The target is a cyclase from Rhipicephalinae ticks: MVSEATHGGTHLDAPLHFHKGGWSVADIPIERLMYLPIAKLDIRSKAEADPNYSATVSDINDWESRHGRVPNGSYFILQTGQSRFWPNRTAYMGLDENGDRHFPSLSVEAATFLTTERNPYAMGLEGPSLDHFPGVSVHEILAAASVYSTEYLADLSLVPETGALGIVLPMRIPGASGAPVRLVATIP

The starting design is a 68-residue minibinder: HLTEEQEKELEFIYAVADVIGDDIFGLSISTILYIRFDEEKNVIVFKAPGKPPVELTIEELIELVEKR

Predicted complex (target, then binder):
Amino acid sequence: MVSEATHGGTHLDAPLHFHKGGWSVADIPIERLMYLPIAKLDIRSKAEADPNYSATVSDINDWESRHGRVPNGSYFILQTGQSRFWPNRTAYMGLDENGDRHFPSLSVEAATFLTTERNPYAMGLEGPSLDHFPGVSVHEILAAASVYSTEYLADLSLVPETGALGIVLPMRIPGASGAPVRLVATIP
Amino acid sequence: HLTEEQEKELEFIYAVADVIGDDIFGLSISTILYIRFDEEKNVIVFKAPGKPPVELTIEELIELVEKR
């Protein structure tokens, strides 16, 4: 199934989706899918206090003070707690009476820092989007740096903040810019 | 641009994920699977949200994959 299902539920967005000339799903090199060191940034407390919270460079710096540098070639994932609302779409999207969406995500500054200073291979989110609506700036930054994204991740409570390896298994449909994806996390 | 060895590894990993996720846990393909090797028991421990853990030896896992 490759229709709209590739962008509903847990899915991968390949660089091609947001960057002309980027990799399609099938073009992503295998070394960027397999055995990625996971760096999980937990912003659940901040998201509870502010449903529009955007993870900052300061959040990443605090994480690194506890765990060391975000590894080169990492899978950086943002734990927001948003999966607790699934499958209630209104709650999951933080929809208000005007139809505007309110959910935690990643700041443009943090995406820029990671892609320019840490060289991750992938970024993931326990939630609907790495960008706040209506922007796509984070997605464009990632795609231009050949970083793919995985969104609508399920509960990440079993994934440690460091020490696990990720194996990212999209449906590898030729030419597709996005696909359903299964994540496997190795736990120490 | 996969080598022959990389293609074999990828096929095996996908097959393992399908056996564990679809056949054993009955989960959709858009899910998270957790694995851990338990060296004392010489088993691979598989977990998924809301499911009891499953333990398989490497030989049992290979057998399941090959029967699929």
């Amino acid at each position: 199934m490759v229709s709209e299902a590739t962008h509903g539920g847990t899915h991968l967005d390949a660089p091609l989706h947001f960057h002309k000339g980027g990799w399609s799903v099938a073009d992503i090199p295998i070394e960027r899918l397999m055995y990625l060191p996971i760096a999980k940034l937990d912003i659940r407390s901040k998201a509870e206090a502010d449903p529009n919270y955007s993870a900052t460079v300061s959040d990443i710096n605090d994480w690194e003070s506890r765990h060391g540098r975000v590894p080169n070639g990492s899978y950086f994932i943002l734990q927001t707690g948003q999966s607790r609302f699934w499958p209630n779409r209104t709650a999951y999207m933080g929809l208000d009476e005007n139809g505007d969406r309110h959910f935690p995500s990643l700041s443009v500054e943090a995406a820029t820092f990671l892609t320019t200073e840490r060289n991750p291979y992938a970024m993931g989110l326990e939630g609907p989007s790495l960008d706040h609506f209506p922007g796509v700036s984070v997605h464009e930054i990632l795609a231009a740096a050949s970083v793919y994204s995985t969104e609508y991740l399920a509960d990440l409570s079993l994934v440690p903040e460091t020490g696990a390896l990720g194996i990212v298994l999209p449906m590898r449909i030729p030419g597709a810019s996005g696909a359903p994806v299964r994540l496997v996390a190795t736990i120490p | 641009h996969l080598t022959e060895e990389q293609e074999k590894e990828l096929e095996f990993i996908y097959a393992v994920a399908d056996v564990i996720g679809d056949d054993i846990f009955g989960l959709s393909i858009s899910t998270i699977l957790y694995i851990r090797f338990d060296e004392e028991k010489n088993v691979i421990v598989f977990k998924a949200p809301g499911k009891p853990p499953v333990e398989l030896t490497i030989e049992e896992l290979i057998e399941l994959v090959e029967k699929r």

The binder's first helix lies against target Ile30, Met34, Tyr35 and Leu169, and its Asp18 and Asp22 form salt bridges with target Arg182. A binder loop passes target Thr10 and leads into a strand that pairs with the target strand running from Leu183 to Ile187. All structures and outcomes here are model predictions, and experiments might show something different.

## Mutant 1

Binder Leu27 grazes target Arg182, while binder Ile32 packs against target Ala154 and Leu183. What happens with Leu27 to Tyr and Ile32 to Gly?

Result: The mutant comes out far behind the starting design in the prediction, with no reliable binding pose. Glycine removes a hydrophobic side chain and loosens the backbone, a plausible cause, though the tyrosine may contribute.

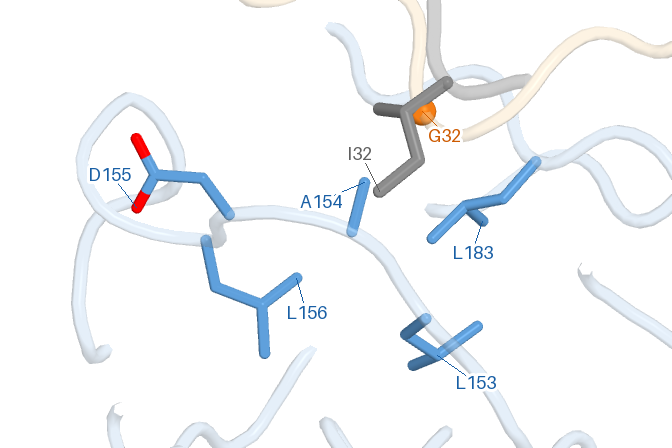
Ile32 to Gly near target Ala154 and Leu183, with the old side chain gray, the new one orange and target residues blue. Only one of the repeated predictions is pictured each time, with dashes for its possible hydrogen bonds; the discussion ignores those that don't recur across predictions.

## Mutant 2

Binder Leu2 rests on target Ile30, and binder Gly21 only brushes target Arg182. How do Leu2 to Ile and Gly21 to Glu fare?

Result: The prediction puts this pair behind the start, and the pose is uncertain. A glutamate near arginine might seem attractive, but there are no trustworthy contacts to explain the loss.

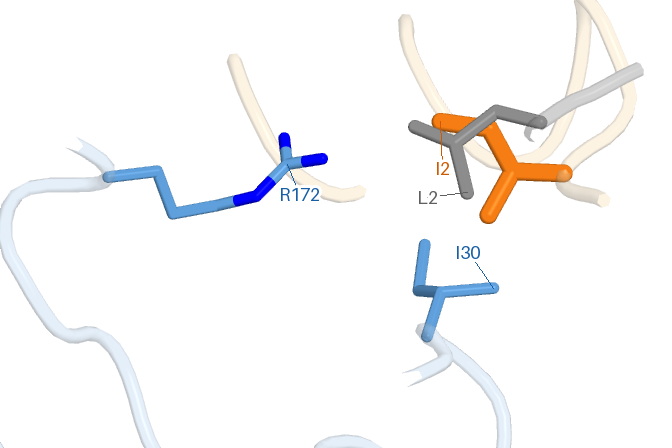
Leu2 to Ile, with target Ile30 and Arg172.

## Mutant 3

What does Ile32 to Arg do on its own, at the binder's contact with target Ala154 and Leu183?

Result: It falls far behind in the prediction and yields no dependable pose. This single substitution shows that position 32 matters, probably because a long, charged side chain suits these nonpolar neighbours poorly.

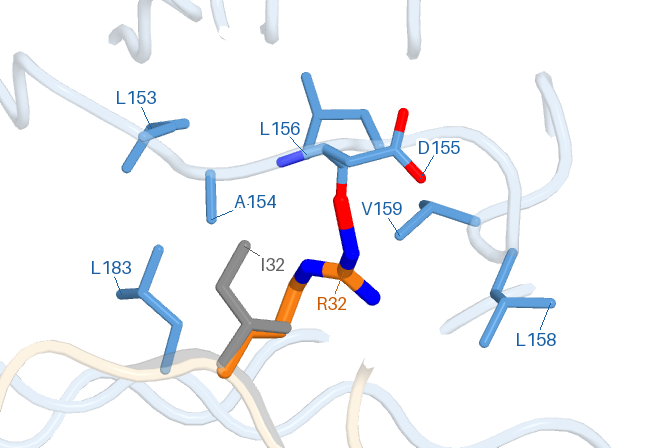
Ile32 to Arg, with target Ala154, Leu156, Val159 and Leu183.

## Mutant 4

Binder Glu9 hydrogen-bonds to target Tyr35. What follows from Glu9 to Val together with Ile32 to Met, again beside target Ala154 and Leu183?

Result: The mutant comes out behind in the prediction, without a credible pose. Valine cannot make the glutamate's hydrogen bond, and flexible methionine may fit less well than branched isoleucine. Either could be responsible.

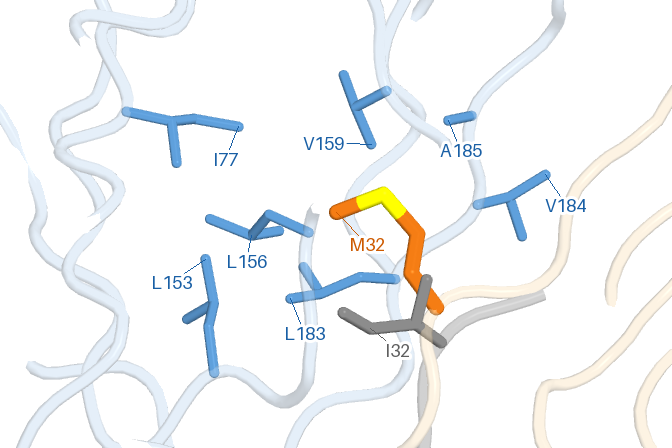
Ile32 to Met, with target Leu156, Val159 and Leu183.

## Mutant 5

Binder Leu10 packs on target Ile30 and Met34, and binder Ile32 on target Ala154 and Leu183. Binder Leu33 touches target Arg182 and Val184 and forms backbone hydrogen bonds with target Leu183 and Ala185. What about Leu10 to Asn, Ile32 to Leu and Leu33 to Pro?

Result: In the prediction the trio lands far behind, with no settled pose. Proline lacks the backbone NH used in strand pairing, making it a likely culprit, although its effect is not isolated.

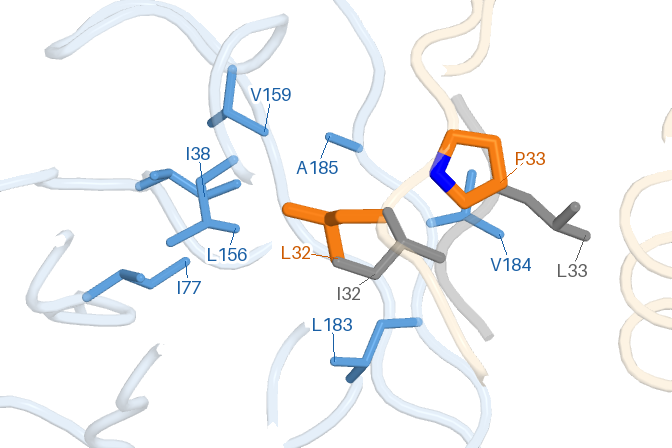
Ile32 to Leu and Leu33 to Pro, with target Leu183, Val184 and Ala185.

## Mutant 6

Binder Ser30, in the loop, touches target Thr10 and hydrogen-bonds to its backbone. What is the effect of Ser30 to Asn?

Result: This mutant comes out far ahead in the prediction and becomes the current lead. Asn30 keeps the hydrogen bond and packs on target Gly9, while binder Ile29 gains contact with target Val181. The longer polar side chain may seat the loop better, even though binder Thr31 loses its backbone bond to target Leu183 and binder Leu33 leaves target Arg182.

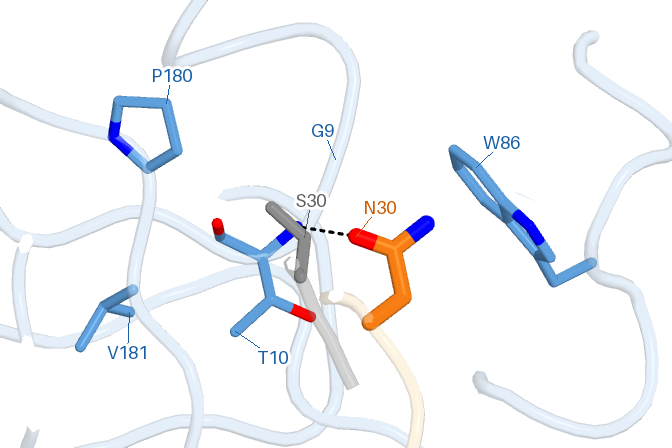
Ser30 to Asn, with target Gly9, Thr10 and Val181.

## Mutant 7

In the current lead, binder Leu2 and Leu10 both touch target Ile30, and the backbone of binder Ser28 hydrogen-bonds to target Arg182. Where do Leu2 to Phe, Leu10 to Lys and Ser28 to Pro leave the design?

Result: They leave it behind in the prediction. All three positions keep those contacts, Lys10 adds target Met34, and binder Glu11 gains a salt bridge to target Arg172. However, binder Asn30 loses its bond to target Thr10, and binder Arg36 leaves target Pro188. Proline might be distorting the loop near Asn30.

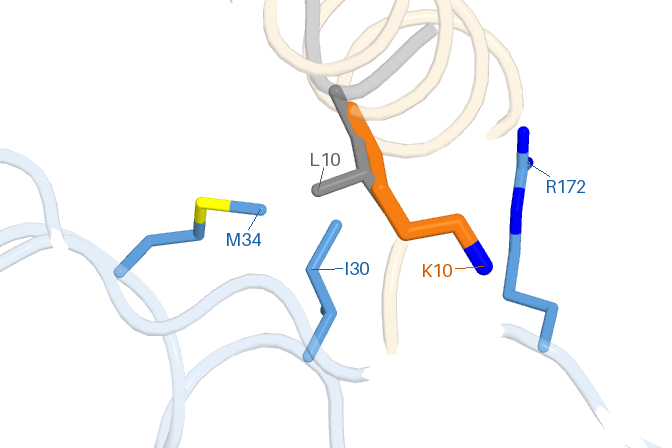
Leu10 to Lys, with target Ile30, Met34 and Arg172.

## Mutant 8

Binder Leu33 pairs with the target strand and packs on target Val184. How does Leu33 to Phe compare?

Result: Phenylalanine comes out behind in the prediction. The pairing and packing remain, but binder Ser28 loses its bond to target Arg182, and binder Ile29 loses contact with target Pro180 and Arg182. The ring may nudge the neighbouring loop out of place.

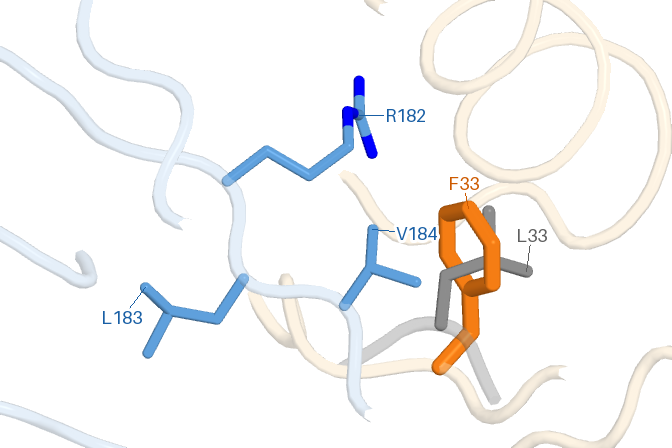
Leu33 to Phe, with target Arg182, Leu183 and Val184.

## Mutant 9

Binder Leu10 contacts target Ile30. Binder Tyr14 lies on target Leu169 and Arg172 and hydrogen-bonds to the backbone of target Pro170. What comes of Leu10 to Val and Tyr14 to Asn?

Result: The prediction places the mutant behind the current lead. Val10 still reaches target Ile30, but Asn14 only skims target Leu169. Binder Ser28 loses its bond to target Arg182, and binder Ile32 slips off target Ala154. Shrinking both helix residues together may leave this surface poorly covered.

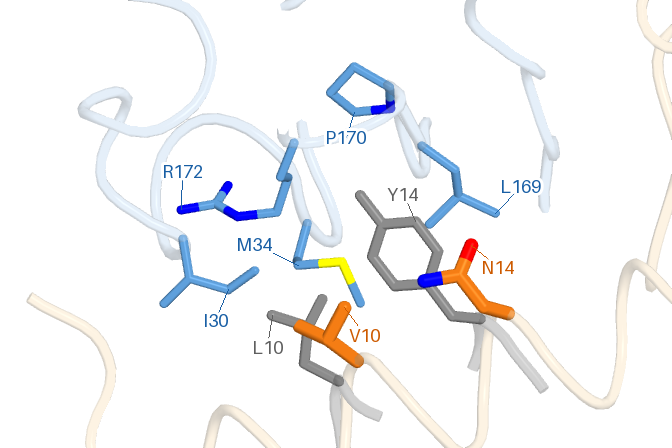
Leu10 to Val and Tyr14 to Asn, with target Ile30, Leu169, Pro170 and Arg172.

## Mutant 10

Binder Tyr14 contacts target Leu169, Pro170 and Arg172, whereas binder Gly21 hardly meets target Arg182. What do Tyr14 to Ser and Gly21 to Val bring?

Result: The pair comes out ahead in the prediction, and both substitutions enter the current lead. Ser14 makes little contact, but Val21 packs on target Arg182. Binder Glu9, Leu10 and Ile13 gain packing on target Met34, Leu169 and Ile167, respectively, while binder residues 28 and 29 lose some contacts. The helix seems to resettle. Since Asn14 appeared in a losing mutant, a smaller residue at 14 is not enough to explain the gain.

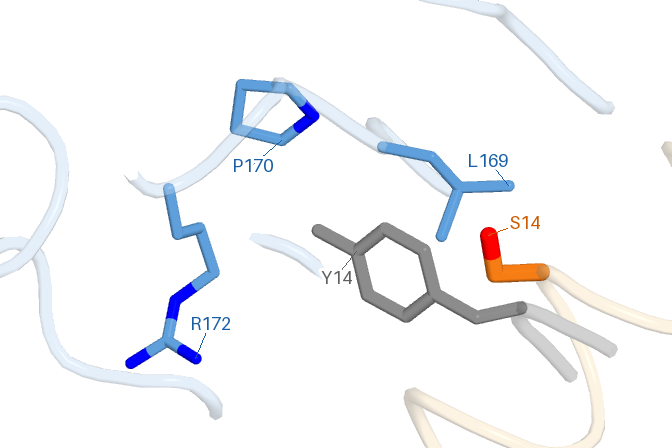
Tyr14 to Ser, with target Leu169, Pro170 and Arg172.

## Mutant 11

Binder Leu10 now packs on target Ile30, Met34 and Leu169. Binder Ile29 touches target Arg182, and binder Pro49 grazes target Leu158. How do Leu10 to Tyr, Ile29 to Pro and Pro49 to Leu perform?

Result: Ahead in the prediction, this mutant takes over as the current lead. Tyr10 spreads across target Leu33, Met34, Leu169, Pro170 and Arg172, and makes the hydrogen bond to the Pro170 backbone that binder Tyr14 once supplied. Leu49 packs on target Asp155 and Leu158. Pro29 scarcely reaches target Arg182, and binder Val21 loses its packing there. The added coverage may explain the gain, but no one substitution can be credited.

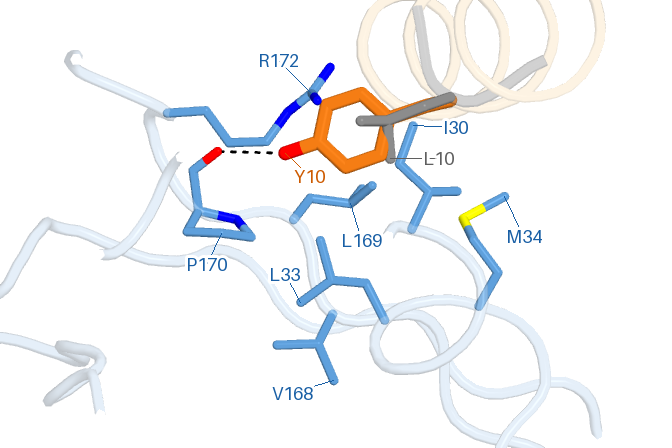
Leu10 to Tyr, with target Leu33, Met34, Leu169, Pro170 and Arg172.

## Mutant 12

Binder Tyr10 covers the patch around target Met34 and Pro170, while binder Ile35 pairs with the target strand and packs on target Val184 and Thr186. What happens with Tyr10 to Ser and Ile35 to Phe?

Result: The mutant comes out about level in the prediction, so the current lead stays. Ser10 retains only target Met34. Phe35 keeps the old contacts and adds target Ile167 and Ala185, and binder Ile13 gains target Val184. Better packing at the strand may offset the loss at the helix.

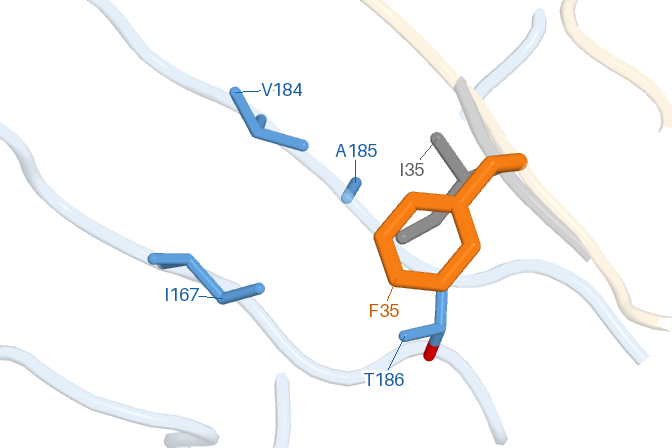
Ile35 to Phe, with target Ile167, Val184, Ala185 and Thr186.

## Mutant 13

Binder Gln6 touches target Ile30, binder Glu9 packs on target Met34 and hydrogen-bonds to target Tyr35, and binder Leu33 sits on target Val184. What is the outcome of Gln6 to Tyr, Glu9 to Phe and Leu33 to Met?

Result: The combination finishes behind in the prediction. Met33 preserves the strand contacts, and Phe9 gains target Leu169 but gives up target Tyr35. Tyr6 packs broadly and takes over the bond to target Pro170 from binder Tyr10, while binder Glu7 loses its salt bridge to target Arg172. The two tyrosines may be competing for one patch, at the expense of polar contacts.

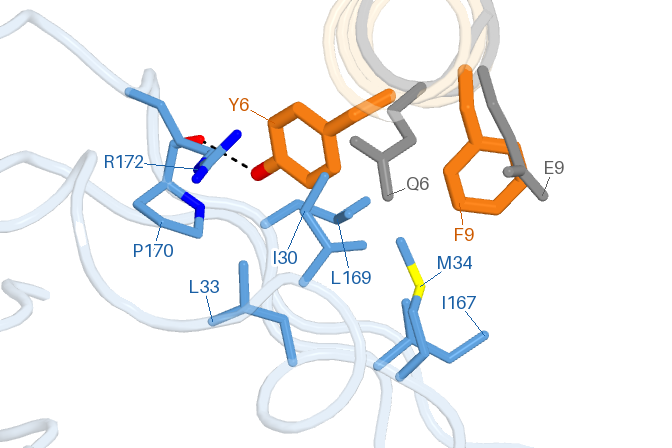
Gln6 to Tyr and Glu9 to Phe, with the old binder laid onto the new pose, near target Ile30, Met34, Leu169 and Pro170.

## Mutant 14

Binder Glu7 touches target Ile30 and forms a salt bridge with target Arg172. Binder Tyr34 packs on target Leu158, Val159, Ala185 and Ile187. What do Glu7 to Asp and Tyr34 to Phe do?

Result: The prediction is essentially a tie, and neither substitution is kept. Asp7 loses the packing but holds the salt bridge, and Phe34 touches the same residues as tyrosine. The charge at 7 and the ring at 34 appear to matter more than chain length or the hydroxyl.

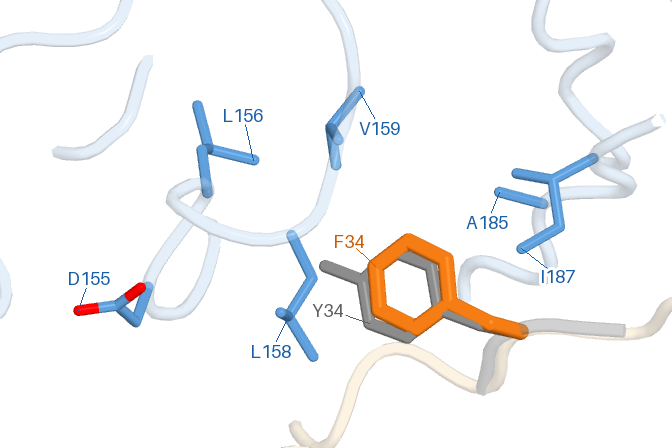
Tyr34 to Phe, with target Leu158, Val159, Ala185 and Ile187.

## Mutant 15

Binder Tyr10 packs around target Leu169 and bonds to target Pro170, and binder Leu33 rests on target Val184. How do Tyr10 to Val and Leu33 to Ile turn out?

Result: They come out far behind in the prediction. Val10 reaches only target Ile30 and Met34, and Ile33 keeps the backbone pairing but loses target Val184. Despite some new contacts elsewhere, the salt bridges from binder Glu7 to target Arg172 and binder Asp22 to target Arg182 disappear. Unlike mutant 12, this one probably has too little new packing to offset the missing tyrosine.

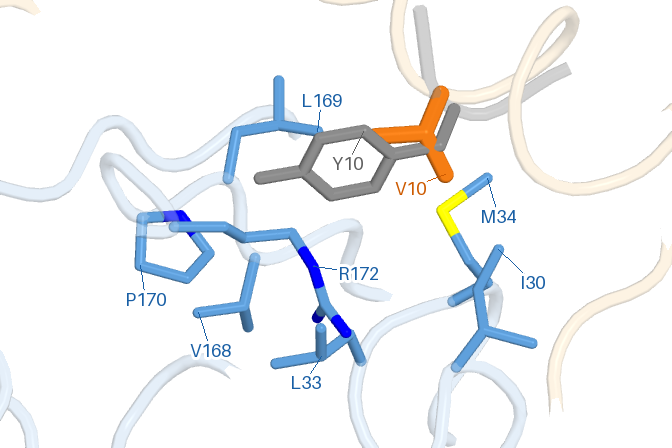
Tyr10 to Val, with target Ile30, Met34, Leu169 and Pro170.

## What the target wants

The best design is mutant 11, which carries Leu10 to Tyr, Tyr14 to Ser, Gly21 to Val, Ile29 to Pro, Ser30 to Asn and Pro49 to Leu. It comes out far ahead of the start in the prediction, with a confidently modelled interface.

Its sequence is: HLTEEQEKEYEFISAVADVIVDDIFGLSPNTILYIRFDEEKNVIVFKALGKPPVELTIEELIELVEKR

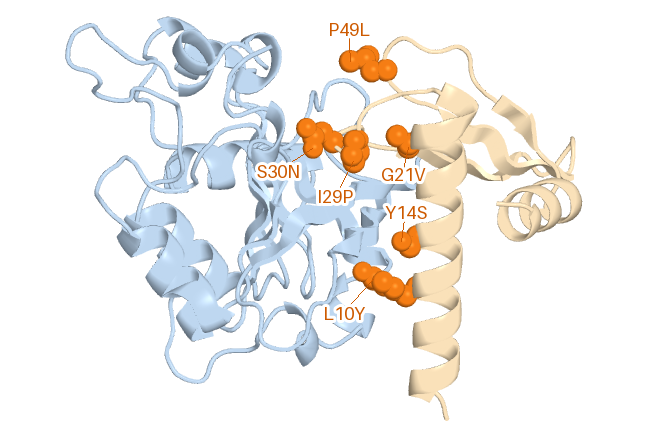
The final complex, with the target pale blue, the binder pale orange and side chains that differ from the start as orange spheres.

The predictions favor a binder strand that pairs with target residues 183 to 187 and carries nonpolar side chains: isoleucine at 32, leucine at 33, an aromatic ring at 34, and isoleucine or possibly phenylalanine at 35. In the loop before it, they favor Asn30 against target Gly9 and Thr10, the clearest gain from a single substitution.

On the binder helix, the favored design has Tyr10 over target Met34, Leu169 and Pro170, a small residue at 14, and Glu9 bonded to target Tyr35. Acidic residues at binder positions 7, 18 and 22 meet target Arg172 and Arg182, and binder Leu49 covers target Leu158. Support for these choices comes from combined substitutions or modelled contacts alone.

The predictions argue against arginine at binder position 32 and phenylalanine at 33, and every other replacement tried at those positions also belongs to a losing mutant. More tentatively, they disfavor proline in the paired strand and extra helix aromatics that displace polar contacts.